# Editing a nanobody against a Streptobacillus UPF0033 domain-containing protein

Target sequence: MIEECFGEICPIPFLKFEKIFKEINTGENFTIIVDHSCAKVKIENFCKNKNIRFKIFEPINGIWEITVWK

Starting nanobody, numbered sequentially along its chain: QVQLQESGGGLVQAGDSLRLSCAASGRTISSLYVGWFRQAPGKEREFVAASSRYSYYADSVKGRFTISRNNAKNTVYLQMNSLKPEDTAVYYCVARDSSTGGPLSKEENFDYWGQGTQVTVSS

Folding the sequences together gives this model.
């Protein structure tokens, strides 16, 4: 599952991330794509603080693919 | 070890469409990030398109070219529509491990390269 957040600024991508994370089941994953550094940092920090497994990939400068496992 | 073999290049007229194919062997493309670079005569090699979990394009081809995959055939495609003379180049299929870092727009970040297929667009 991929959620695209192109052009969206804080807090919108983070709110979408939280909703998806609550809705998925244990053992599932999803990818959220953001193009604003504020959103990338907020999602990254949330995952770190909650010990949530994640990976961040920057395929193009200023675009981040954040994959999260539950 | 991944081997890549392009096909589908040729001579076409401006406005035509062409589909390039890239057969991969050695590993399934589902574990790879894949893409296309091109090199026109006398120019540096340039990024065209790449596919990670999402597809990305150079500005010069966005809206005209589409990268796609057929995992069952272990094959990557580049659909090229509305071709222009400036699209004339040797097109290279590329791949890298999905676990490695670095931008998809940089040729040095791809470990596996095809031999290339010539596309020539006449006016």
């Amino acid at each position: 599952m991929i959620e695209e957040c192109f052009g969206e600024i804080c807090p919108i991508p983070f709110l979408k991330f939280e909703k998806i994370f609550k809705e998925i089941n244990t053992g599932e994953n999803f990818t959220i794509i953001v193009d604003h550094s504020c959103a990338k940092v907020k999602i990254e920090n949330f995952c770190k603080n909650k010990n949530i497994r994640f990976k961040i990939f920057e395929p193009i400068n200023g675009i981040w693919e954040i994959t999260v496992w539950k | 070890q991944v081997q890549l073999q392009e096909s589908g290049g040729g001579l076409v007229q401006a406005g035509d469409s062409l589909r390039l194919s890239c057969a991969a062997s050695g590993r399934t493309i589902s574990s790879l990030y894949v893409g296309w670079f091109r090199q026109a005569p006398g120019k540096e090699r340039e990024f065209v398109a790449a596919s990670s979990r999402y597809s990305y394009y150079a500005d010069s081809v966005k809206g005209r070219f589409t990268i796609s995959r057929n995992n069952a055939k272990n094959t990557v495609y580049l659909q090229m529509n509305s071709l222009k003379p400036e699209d004339t180049a040797v097109y290279y299929c590329v791949a890298r491990d999905s676990s490695t870092g670095g931008p998809l727009s940089k040729e040095e970040n791809f470990d596996y390269w095809g031999q290339g297929t010539q596309v020539t667009v006449s006016s």

Every structure and binding effect described here is predicted by computer rather than measured.

## P103F

Does P103F compromise predicted recognition of the target? Yes, severely. The binder's P103, in CDR3, only grazes target loop residues E58 and P59. Phenylalanine offers more nonpolar surface, but this variant has no reliable pose, and the old contacts do not explain why. The starting sequence remains the working design.

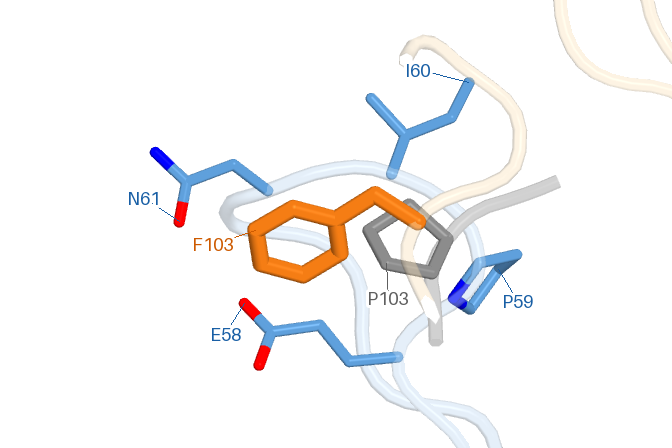
P103F near target E58, P59, I60 and N61, with the old side chain gray, the new one orange and target residues blue. Dashes in these pictures mark polar contacts in a single prediction; the description keeps to bonds found in a majority of the models.

## Y33R and S98L

Is the Y33R, S98L variant predicted to retain less affinity than the working design? Yes, it retains less. The binder's Y33, in CDR1, rests on target F57, while S98, in CDR3, makes a backbone hydrogen bond to target K55. The variant cannot be placed with confidence. Trading an aromatic partner for a positive charge near K55 may be costly, but either edit could be responsible.

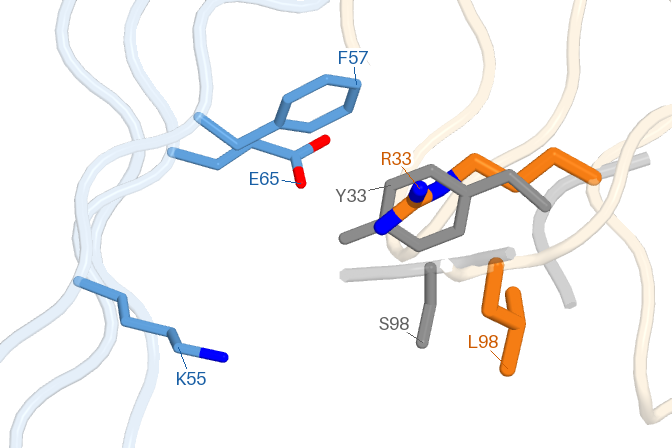
Y33R and S98L with target K55, F57 and E65.

## Y56L

Does Y56L compromise modelled binding? Yes, by a wide margin. The binder's Y56, in CDR2, lies against target P59, I60, I63 and E65 and hydrogen-bonds to E65. With leucine, the binding position becomes uncertain. Tyrosine probably suits this spot because its ring covers the nonpolar loop while its hydroxyl can reach a carboxylate.

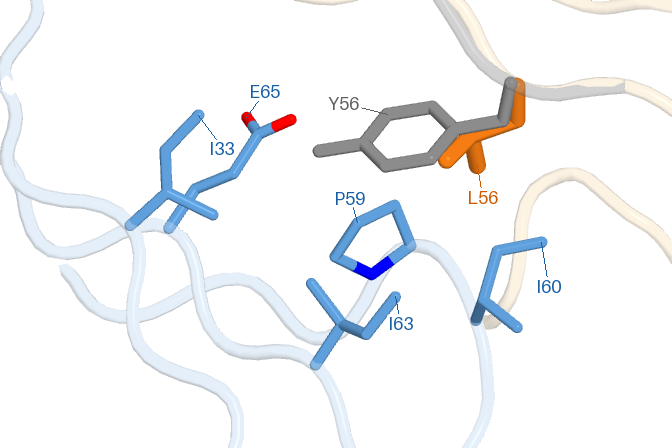
Y56L, laid onto the earlier design's pose, with target I33, P59, I60, I63 and E65.

## S52F and Y56W

Do S52F and Y56W leave predicted affinity intact? No, it drops sharply. Both original CDR2 residues hydrogen-bond to target E65, and the variant has no dependable pose. Removing both hydroxyls while adding bulk plausibly disrupts the fit around that glutamate, though the two effects cannot be separated.

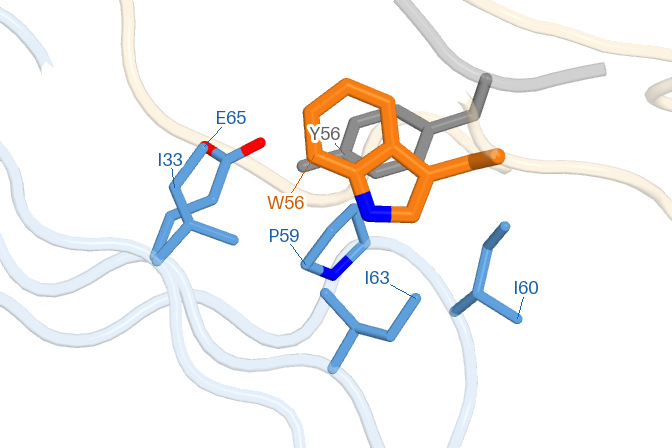
Y56W with target I33, P59, I60, I63 and E65.

## G102Y

Is G102Y predicted to be beneficial, detrimental or neutral? Detrimental. The binder's G102, in CDR3, just brushes target F57 and E58, and no convincing pose emerges with tyrosine. Glycine permits backbone angles that other residues resist, so its value may lie in shaping the loop.

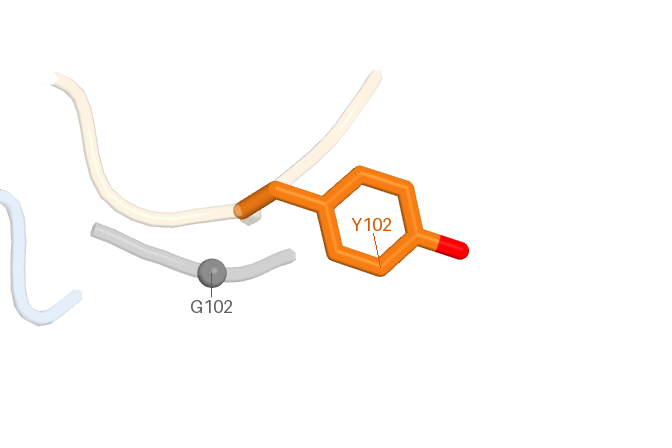
G102Y, with no target residue close enough to be drawn.

## R53A

Does R53A compromise predicted recognition? No, recognition improves. The binder's R53, in CDR2, leans on target T31 and hydrogen-bonds to T67, whereas alanine only skims target I2, T31 and E65. Lost contacts do not explain a gain, though a long, charged side chain may cost more to confine here than it returns. R53A enters the working design.

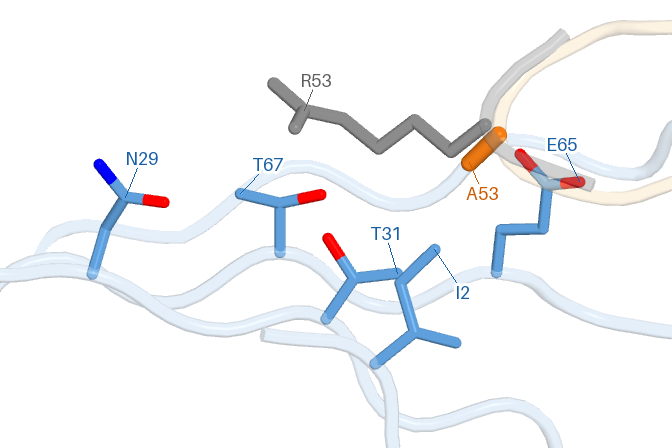
R53A with target I2, N29, T31, E65 and T67.

## R96S

Is the R96S variant expected to retain less affinity? Yes, it retains less. In the working design, the binder's R96, in CDR3, touches target F57 only lightly, and serine makes no consistent target contact. Arginine's reach may help enclose that ring or support CDR3 itself.

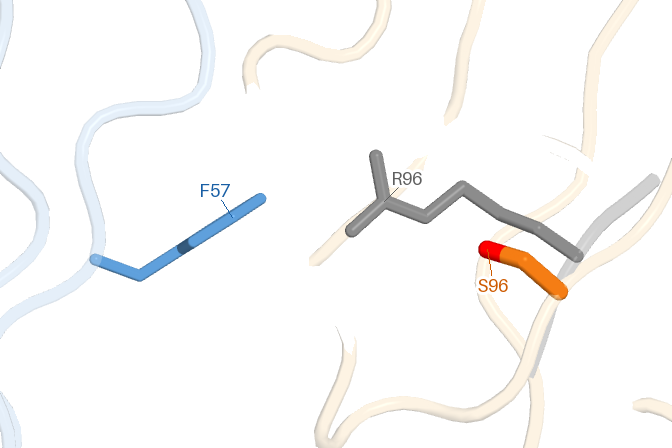
R96S with target F57.

## P103F alongside A53

Does P103F compromise predicted binding now that the binder carries A53? No, it is an improvement. Where proline grazes target E58 and P59, phenylalanine packs against E58, P59, I60 and N61. The binder's Y33 also gains a hydrogen bond to target K55 and its S52 settles against target F57, although its F47 loses packing with target I60.

Fuller coverage of the target loop probably helps. The same edit fares badly with R53 present, so its effect depends on the background, for reasons the contacts leave unclear. P103F joins the working design.

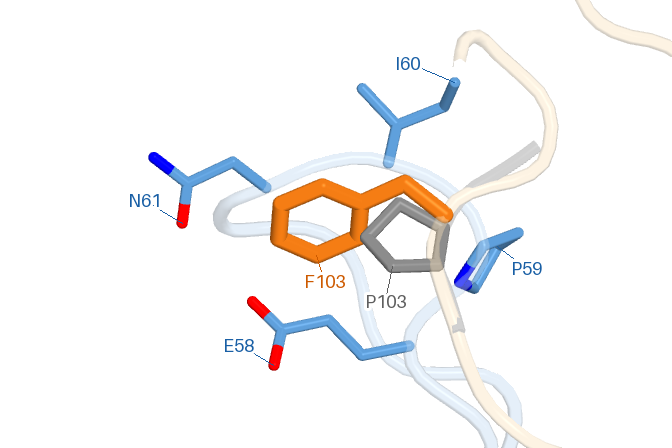
P103F with target E58, P59, I60 and N61.

## S52Y

Does S52Y leave modelled affinity intact? No, it falls steeply. The binder's S52 sits against target F57 and hydrogen-bonds to E65. Tyrosine keeps a hydroxyl but carries it much farther from the backbone, and the variant has no reliable placement. The space probably fits only a small residue.

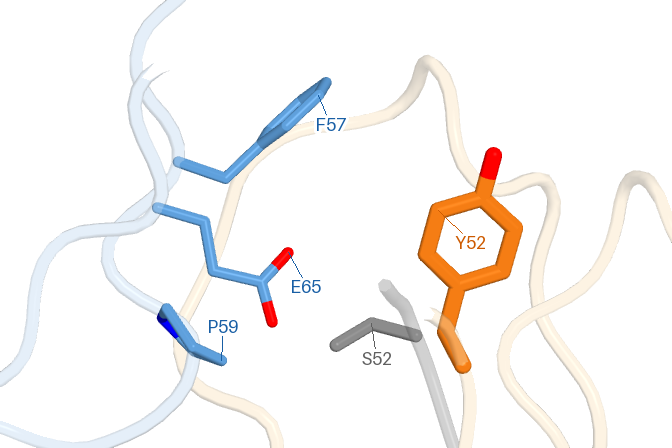
S52Y with target F57, P59 and E65.

## Y54I and L104F

Are Y54I and L104F together predicted to be beneficial, detrimental or neutral? Beneficial. In CDR2, isoleucine keeps tyrosine's packing on target E4, F6 and I33 but gives up its hydrogen bond to E4. In CDR3, phenylalanine keeps leucine's packing on target F57 and P59 and the backbone-to-backbone hydrogen bond with P59. The binder's A53 now rests on target E65, while its F103 loses packing with target P59.

Both new side chains may fit their largely nonpolar patches better, but neither can be credited alone. The working design takes both.

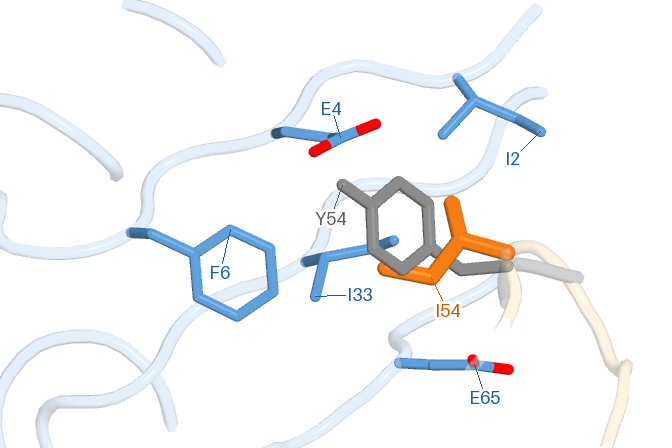
Y54I with target I2, E4, F6, I33 and E65.

## G102K and F103L

Do G102K and F103L compromise predicted recognition? Yes, greatly. Leucine preserves phenylalanine's packing on target E58, I60 and N61. Lysine only brushes target F57, losing glycine's faint contact with E58 despite the opposite charges. The binder's F47 regains target I60, but its Y33 loses the hydrogen bond to target K55 and its R96 loses packing with target F57. These shifts suggest a disturbed CDR3, although this pair alone cannot show which edit is responsible.

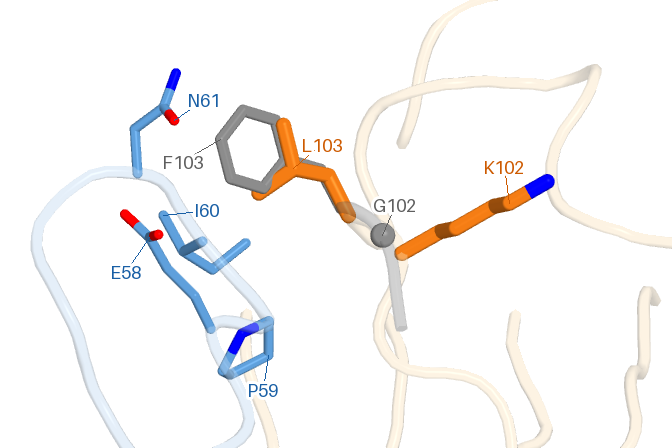
F103L and G102K with target E58, P59, I60 and N61.

## S99D and F103K

Is the S99D, F103K variant predicted to retain less affinity? Yes, it retains less. In CDR3, aspartate stays as marginal to target K55 as serine is. Lysine lies along target E58, P59 and N61 and hydrogen-bonds to N61, but lacks phenylalanine's packing on I60. The binder also loses the Y33 bond to target K55 and the S52 packing on target F57. Pairing opposite charges seems not to offset these losses, though neither edit is isolated.

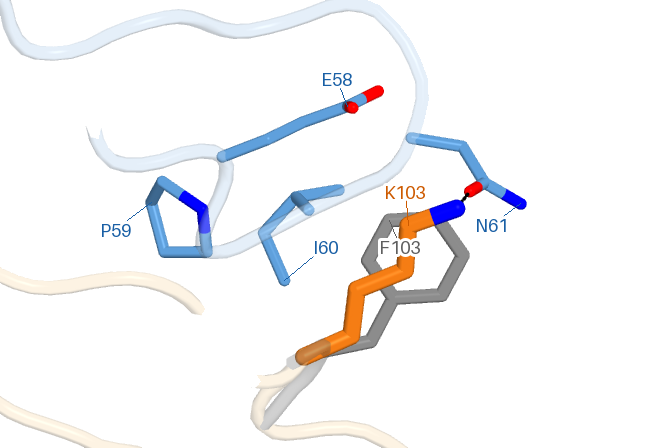
F103K with target E58, P59, I60 and N61.

## F103P

Does F103P compromise modelled binding relative to the working design? Yes, it does. Restoring proline replaces packing on target E58, I60 and N61 with glancing contacts to E58 and P59. In this background, binder position 103 appears to need a side chain that reaches across the loop.

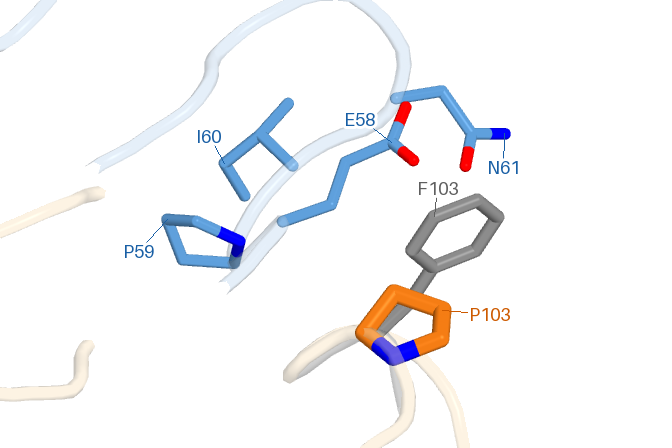
F103P with target E58, P59, I60 and N61.

## F103L

Does F103L alone leave predicted affinity intact? Yes, it is about the same. Leucine covers target E58, I60 and N61 as phenylalanine does, suggesting that nonpolar bulk matters more here than aromaticity. This also points to G102K as the likely source of the earlier pair's large loss. The working design keeps F103.

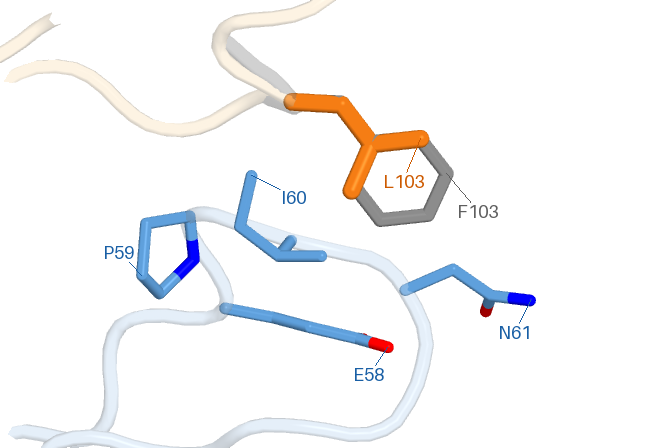
F103L with target E58, P59, I60 and N61.

## S52Y alongside I54 and F104

Is S52Y predicted to be beneficial, detrimental or neutral in this background? Strongly detrimental. The binder's S52 still contacts target F57 and hydrogen-bonds to E65, and tyrosine again leaves the pose unresolved. The intervening edits apparently open no room for a ring.

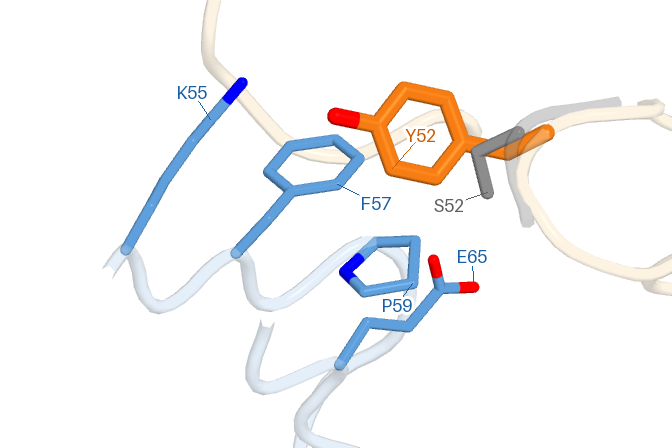
S52Y with target K55, F57, P59 and E65.

## S52R

Does S52R compromise predicted recognition? Yes, severely. Arginine could in principle form a salt bridge with target E65, serine's hydrogen-bond partner, but no trustworthy pose results. As with the aromatic replacements at binder position 52, size is the likely obstacle.

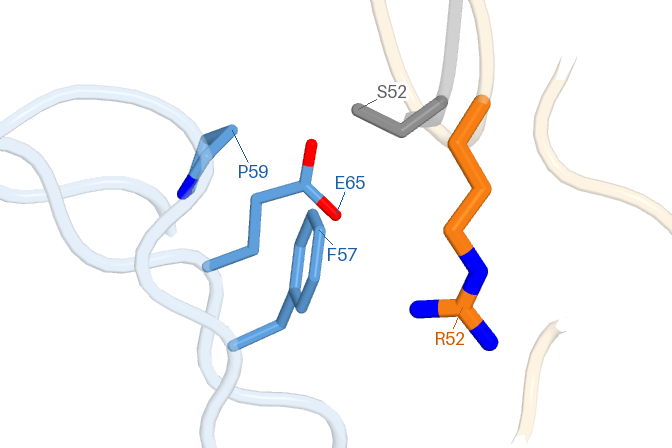
S52R with target F57, P59 and E65.

## The resulting design

The best design overall carries R53A, Y54I, P103F and L104F. It has a confidently modelled interface and is predicted to bind far better than the starting nanobody.

Its sequence: QVQLQESGGGLVQAGDSLRLSCAASGRTISSLYVGWFRQAPGKEREFVAASSAISYYADSVKGRFTISRNNAKNTVYLQMNSLKPEDTAVYYCVARDSSTGGFFSKEENFDYWGQGTQVTVSS

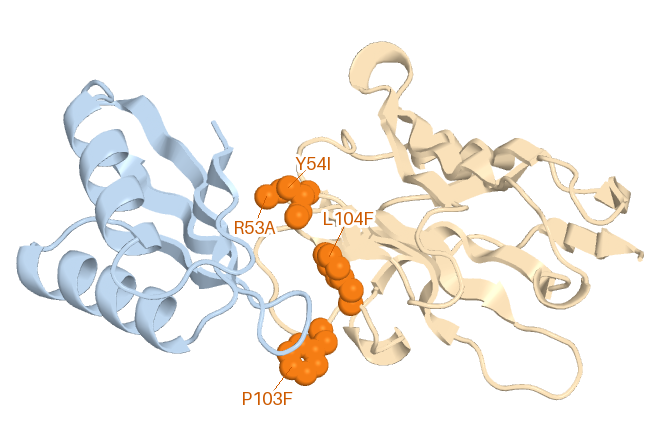
The whole final complex, with the target pale blue, the binder pale orange and the side chains that differ from the start as orange spheres.

## What this target wants from a binder

The predictions favor surrounding F57 on the target's strand, here with the binder's Y33, S52, R96 and F104. Target E65 takes hydrogen bonds from a small serine at binder position 52, a tyrosine at 56 and the backbone of A53. Target K55 bonds to the binder's Y33 and the backbone of S98.

Along the target loop from E58 to I63, the predictions favor broad, mostly nonpolar coverage: Y56, phenylalanine or leucine at 103 in designs carrying A53, and F104, whose backbone bonds to target P59. Isoleucine at binder position 54 covers target E4, F6 and I33, though its gain is seen only together with L104F.

They disfavor bulky residues at binder position 52, arginine rather than alanine at 53, leucine at 56, serine at 96 and large replacements for G102. No variant that adds a charged side chain is predicted to bind better, even with an opposite charge nearby on the target.